The target was 7,8-dihydroneopterin aldolase, a folate biosynthesis enzyme, from the Terrabacteria group. Its binding site comprised a short helix with the adjoining loop and strand residues, together with a loop from later in the chain.

Target sequence: MDGDVHDRIILEGMVFHGRHGVLPAERELGQPFIVDVELRLDLRPAGLSDDLAQTVDYGEVHRLAKQVVEGEPAGLTETVAERIASATLEEHPLVEVVRVKVKKPNVRLDDTVLDGSAVEILRRRP

Starting binder sequence: DPEGARLLREFYDRAQAIVERSTPETRAEALARLEELAARYDARLPDRPEDVEWVLSFMRKQLRRR

Co-folded model of the target and the binder:
């Protein structure tokens, strides 16, 4: 789309222990979820001014993701990703688009063992 | 089901100990021990085969990474 911001802040490979899933074992035991968050915003003002107010503190984004994954269990990984994206946009007005990927590393489908499955969503301001 | 949850946690903890004590040299033996352990908990949790298999699958993956 024309007018899209191409600059990005990227947090990759954040691991948090969560109890999301539809299986009782997942809810009872939990597992490590791997989260990536990518923020699209114009980074030029911060880069030129060295002013923290012109960017997003990725420590705050990490805290948001941690709170969601370690908080209220959801059945669907889609719900976890949506919660992270929504919280990020709500708390960080400078962010125009957020991309969230949530990976479940332990997935079994019948007799097949996967290296994992992931949900990746892209959300922009309404 | 508190009893089922307790037994599943017990299985998980015992399986984790096997993985943590393993070395690259003992990986095949550790895998065999995990499968034997899973069979015992299948018998104790006959209504929860997917949960027992979930734990086993999780531990197999952890074992491969060692």
């Amino acid at each position: 789309m024309d007018g899209d911001v191409h600059d990005r802040i990227i947090l990759e490979g954040m691991v948090f222990h969560g109890r999301h899933g539809v299986l009782p074992a997942e809810r009872e035991l939990g597992q490590p979820f791997i989260v990536d968050v990518e923020l699209r915003l114009d980074l030029r003002p911060a880069g030129l001014s060295d002013d923290l107010a012109q960017t997003v503190d990725y420590g705050e984004v990490h805290r948001l993701a941690k709170q969601v994954v370690e908080g209220e269990p959801a059945g669907l990984t889609e719900t976890v990703a949506e919660r992270i994206a929504s919280a990020t946009l709500e708390e960080h007005p400078l962010v125009e688009v957020v991309r969230v990927k949530v990976k479940k590393p332990n997935v079994r489908l019948d007799d097949t063992v996967l290296d994992g499955s992931a949900v990746e969503i892209l959300r922009r301001r309404p | 089901d508190p009893e089922g949850a307790r037994l599943l946690r017990e299985f998980y903890d015992r399986a984790q100990a096997i993985v943590e004590r393993s070395t690259p040299e003992t990986r095949a033996e550790a895998l065999a021990r995990l499968e034997e352990l899973a069979a015992r908990y299948d018998a104790r949790l006959p209504d929860r085969p997917e949960d027992v298999e979930w734990v086993l699958s999780f531990m197999r993956k952890q074992l491969r990474r060692r």

All structures and binding effects described here, however plausible, were computed rather than measured.

The binder was a 66-residue miniprotein with three helices. In the starting model, L8, R9 and Y12 of its first helix gathered around target L29, while binder loop residue R48 formed a salt bridge with target E28. From the third helix, D51 met target P24 and A25, W54 lay across a patch including target L23 and L29, and F58 rested against target P32. Binder E53, S57 and K61 faced the target loop running from P105 to D115. A script chose the changes, and each candidate was compared with its parent, the best design up to that point.

The first candidate, A5S+D42R+K61H, was predicted to stabilize binding. In the first helix, A5 had only grazed target E28, whereas serine offered it a hydrogen bond. Position 42, in the second helix, made no steady target contact before or after. H61 kept the hydrogen bond to the target P105 backbone but exchanged contacts with target D115 for packing against N106. Elsewhere, binder S57 settled against target R108, while binder E53 lost its salt bridge to that arginine and binder W54 left target N106. No single change could be credited, and all three were carried forward.

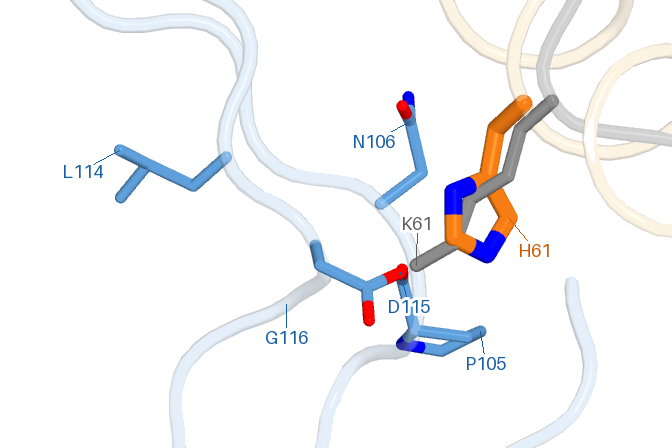
K61H is shown near target P105, N106 and D115, with the old side chain in gray, the new one in orange and target residues in blue. Throughout, dashed lines are the polar contacts of just the one model drawn; the text follows the consensus of the predictions, so the two can differ.

Given Y12F, the binder was expected to bind about as well as the parent, which was retained. Either ring leaned on target L29 from the first helix, suggesting that the tyrosine hydroxyl added little to this hydrophobic contact.

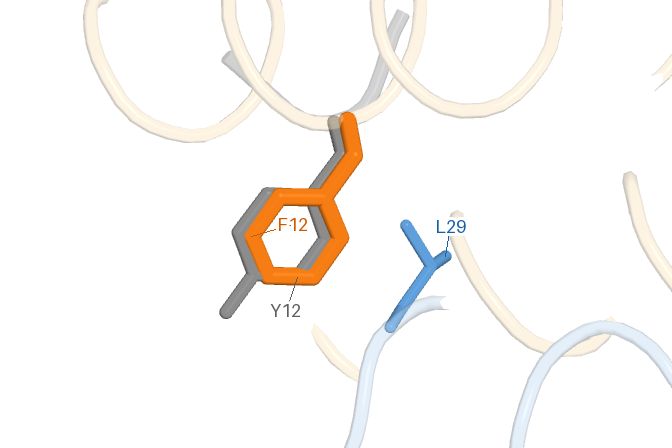
Y12F is shown beside target L29.

E53Q made no appreciable difference to predicted binding and was not adopted. The third-helix glutamate had lain against target R108, whereas the neutral amide hydrogen-bonded to target D110, and binder F58 gained contact with target N106. The old and new interactions may have been of similar worth.

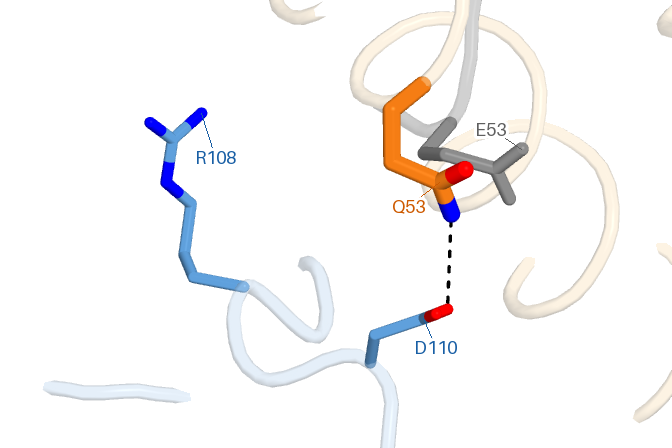
E53Q is shown with target R108 and D110.

Against the target, R48Y+D51N+F58M was predicted to perform far worse than the parent. It removed the charge paired with target E28, altered the aspartate bonded to the target A25 backbone and replaced the ring resting on target P32. The candidate could not be placed reliably on the target, so its contacts, like each change's share of the loss, remained unknown.

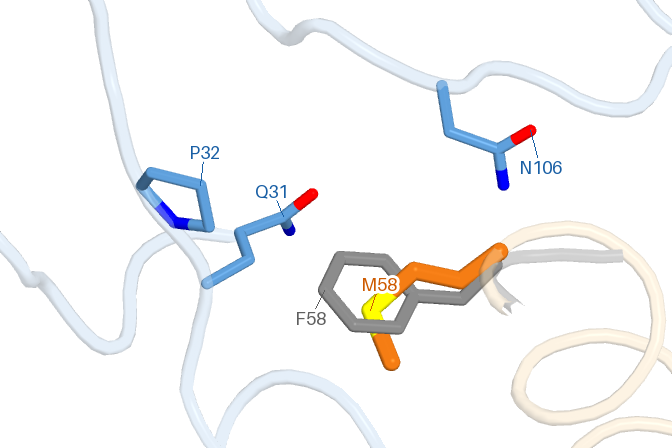
F58M is overlaid on the parent's pose, with target Q31, P32 and N106.

With E53A+V55S+R65A, modelled engagement of the target waned sharply. Among these third-helix residues, A53 still met target R108, S55 brushed target A25 as well as the L29 that valine had skimmed, and A65 lost a marginal contact with target D115. Binder H61 also lost its hydrogen bond to the target P105 backbone. These modest shifts did not readily explain so large a decline, although a polar serine in place of valine might have loosened the binder's own packing.

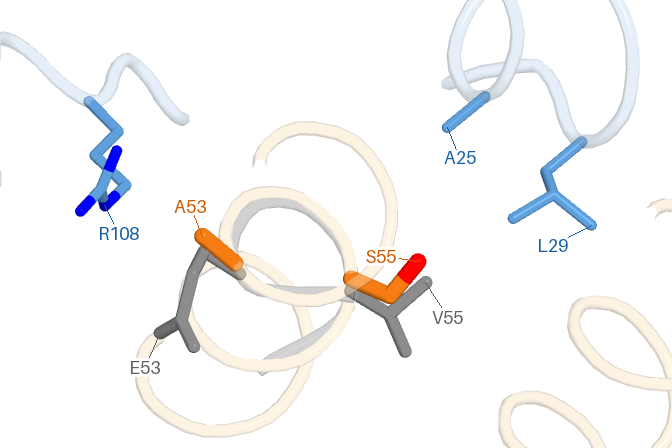
E53A and V55S are shown with target A25, L29 and R108.

For L8I+R9L+W54M, the computed verdict was strongly destabilizing for binding. All three original residues had touched target L29, and the tryptophan had also covered target L23, A25, E26 and Q31. No dependable bound arrangement emerged. A flexible methionine probably could not replace the broad indole surface, but its effect was not separated from those of the first-helix changes.

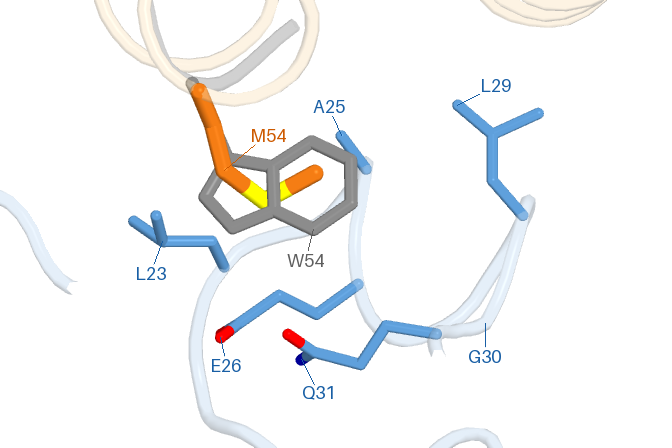
W54M is shown with target L23, A25, E26, L29 and Q31.

With R9V alone, the binder was expected to bind less well. The arginine had lain along target L29, close to the like charge of target R19. Valine removed that potential repulsion but scarcely reached the leucine, suggesting that the long side chain contributed more than its charge cost.

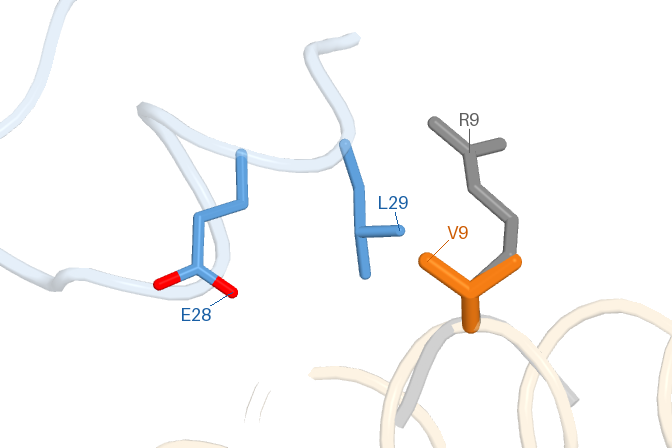
R9V is shown beside target E28 and L29.

R65K left predicted binding essentially unchanged, and the parent was kept. Near the end of the third helix, arginine had made only glancing contact with target D115, and lysine made no lasting contact. With the charge conserved, little appeared to be at stake.

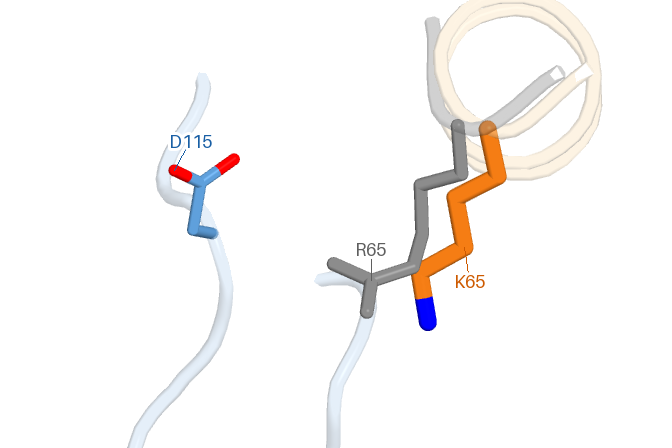
R65K is shown with target D115.

The R48K candidate performed far worse than the parent in the predictions. Although still positive, the loop residue no longer formed a salt bridge with target E28, and binder S57 drew away from target R108. Charge alone seemed insufficient here: the bridge probably depended on the longer reach of arginine and the ability of its guanidinium group to grip a carboxylate.

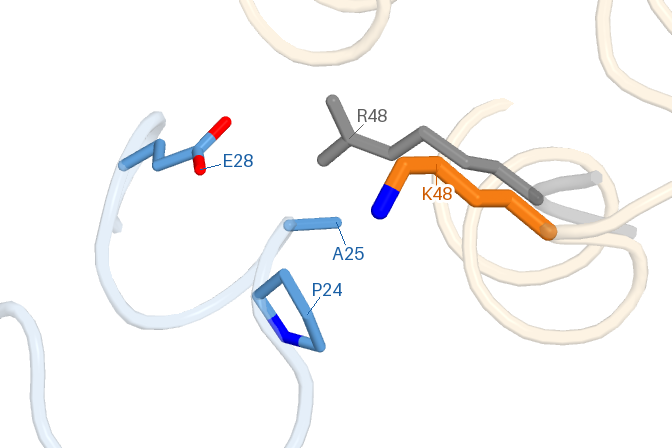
R48K is shown with target P24, A25 and E28.

After the reversion H61K, computed engagement persisted at about the same level. Lysine gave up packing against target P105 and N106, kept the hydrogen bond to the P105 backbone, and added backbone bonds to target L114 and D115 and a salt bridge with D115. The extra polar contacts brought no evident advantage, which suggested that histidine had not been the main source of the first candidate's gain. The parent retained H61.

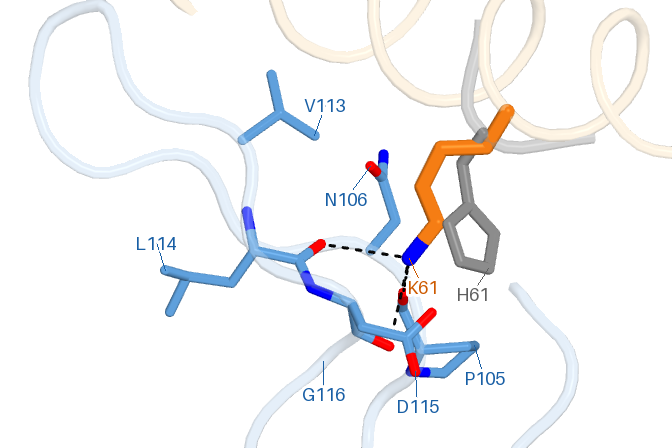
H61K is shown with target P105, N106, L114 and D115.

E35R was computed to be stabilizing for binding. Neither residue at this second-helix position contacted the target steadily, although binder F58 gained packing against target Q31 and N106, and binder Q62 gained a hydrogen bond to N106. Direct contacts therefore did not explain the result, and the charge reversal may have acted through overall electrostatics or the arrangement of the helices. This candidate became the parent.

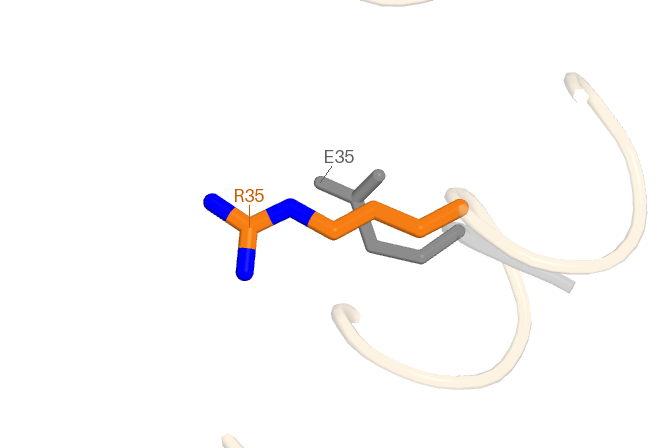
E35R is shown with no target residue close enough to be drawn.

Given L8F, the binder was expected to bind far more weakly. Phenylalanine met target A25 and L29 just as leucine had, but neighboring binder residues S5 and R9 lost their hydrogen bonds to target E28, and R9 moved away from target R19. The bulkier ring may have pushed the first helix out of position.

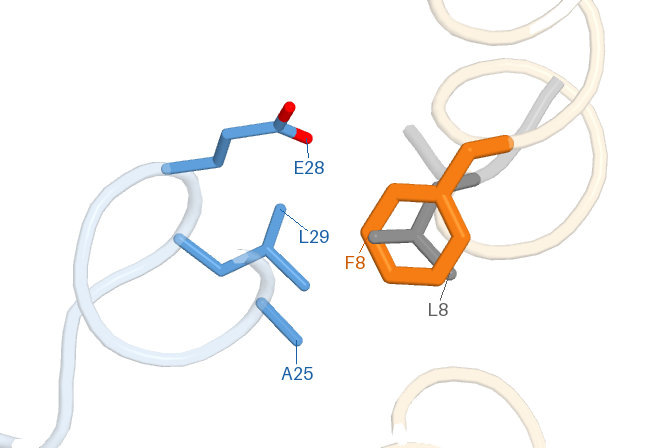
L8F is shown with target A25, E28 and L29.

The third-helix combination E50D+S57E+R64N hurt predicted binding. The shorter D50 lost the salt bridge to target R108, position 57 shifted from that arginine to target V113, and N64 lost the salt bridge to target D115. Contacts from binder F58 and Q62 to target N106, and from binder R65 to the target P105 backbone, also disappeared. The hold on this target loop seemed to loosen broadly, with no one change identifiable as the cause.

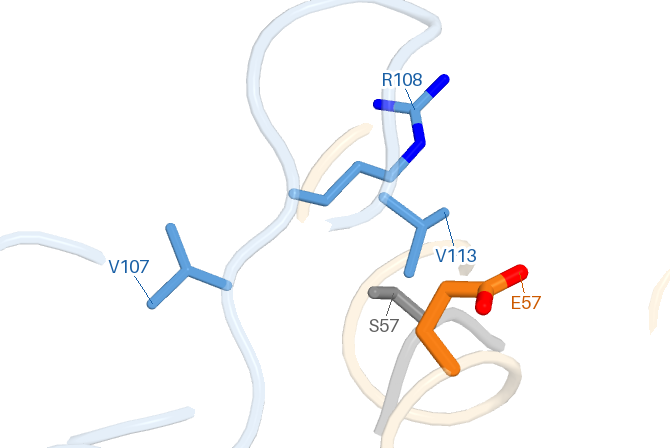
S57E is shown with target V107, R108 and V113.

Against the target, D51K was predicted to fall far short of the parent. The aspartate had nestled against target P24 and A25 and hydrogen-bonded to the A25 backbone, whereas the lysine candidate had no reliable placement. Exposed backbone amides at the start of a helix generally suit a short, negative side chain, so a long, positive one was plausibly a poor match for this end of the target helix.

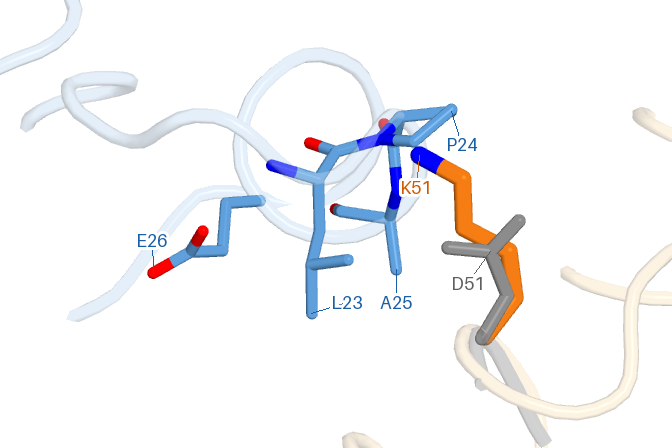
D51K is overlaid on the parent's pose, with target L23, P24, A25 and E26.

With R48L+E50Q+E53H, predicted engagement fell steeply. L48 and Q50, both uncharged, lost the salt bridges to target E28 and R108 and only skimmed target P24 and L23, respectively. H53 no longer lay against target R108, and binder S5, L8 and Q62 lost contacts as well. Given the R48K result, losing that arginine might have sufficed, although the other changes could have contributed.

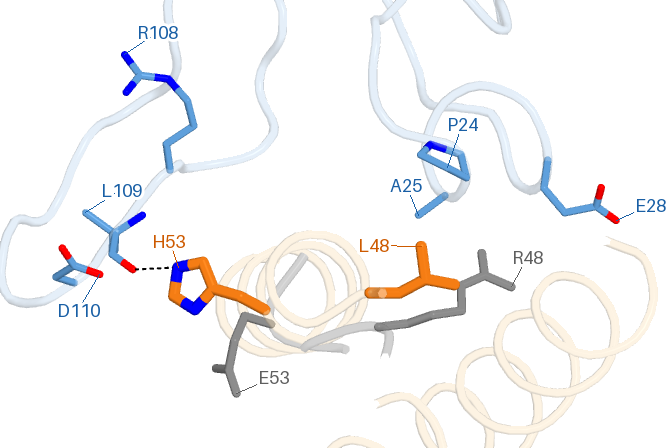
E53H and R48L are shown with target P24, E28, R108 and D110.

For L8A, the prediction was a large destabilization of binding. Leucine had covered target A25 and L29, and with alanine no trustworthy complex was obtained. A methyl group presumably left that space underfilled. Together with L8F, this suggested that the position required a particular size and shape as well as hydrophobicity.

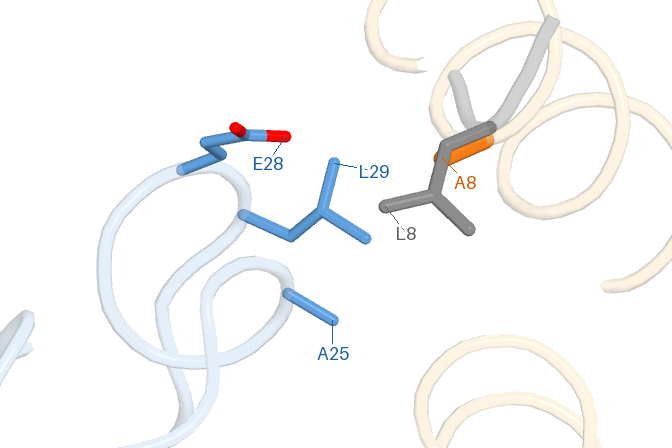
L8A is shown with target A25, E28 and L29.

Given H61Q, the binder was expected to bind better, and the change was kept. Like histidine in this parent, glutamine rested against target N106 and hydrogen-bonded to the target V107 backbone, while binder R64 lost its salt bridge to target D115. The contacts did not account for the gain, though the flexible amide may have made the same bond with less strain.

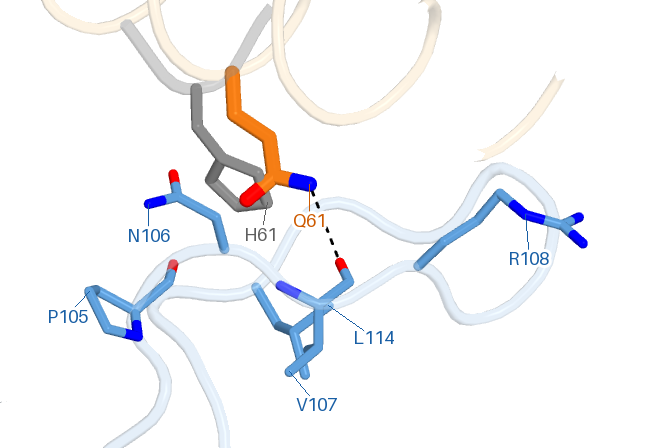
H61Q is shown with target P105, N106, V107 and R108.

This last candidate was the best overall. It differed from the starting design by A5S+E35R+D42R+K61Q and was predicted to bind far better, with a confidently modelled interface.

Final binder sequence: DPEGSRLLREFYDRAQAIVERSTPETRAEALARLRELAARYRARLPDRPEDVEWVLSFMRQQLRRR

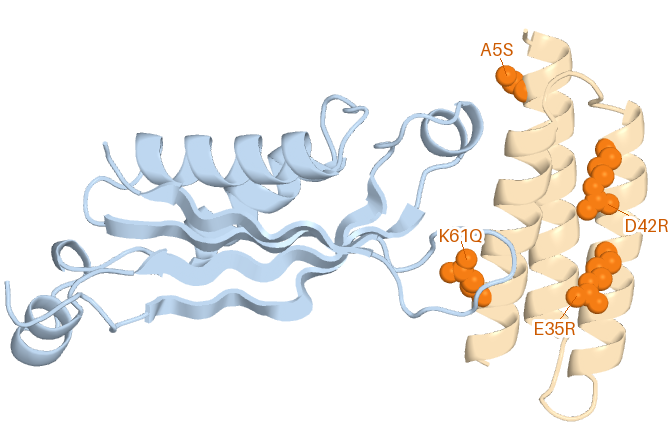
The whole final complex is shown with the target in pale blue, the binder in pale orange and the side chains that differ from the start as orange spheres.

Overall, the predictions favored a binder that covered the hydrophobic patch around target A25 and L29 and anchored its edges with polar groups. The clearest preferences were leucine at binder position 8, arginine at 48 to pair with target E28, and aspartate at 51 to meet the target A25 backbone. A long side chain suited position 9, and either tyrosine or phenylalanine served at 12. The best design also retained W54, V55 and F58 and used S5 to hydrogen-bond to target E28, although none of these was tested alone.

Toward the target P105–R108 loop, the predictions favored glutamine at binder position 61, accompanied by E50 paired with target R108 and by hydrogen bonds from Q62 and R65, the last being replaceable by lysine. Away from the interface, arginine was preferred to glutamate at 35. The changes to avoid were a much larger or smaller residue at 8, valine at 9, lysine at 48 despite its conserved charge, and charge reversal at 51.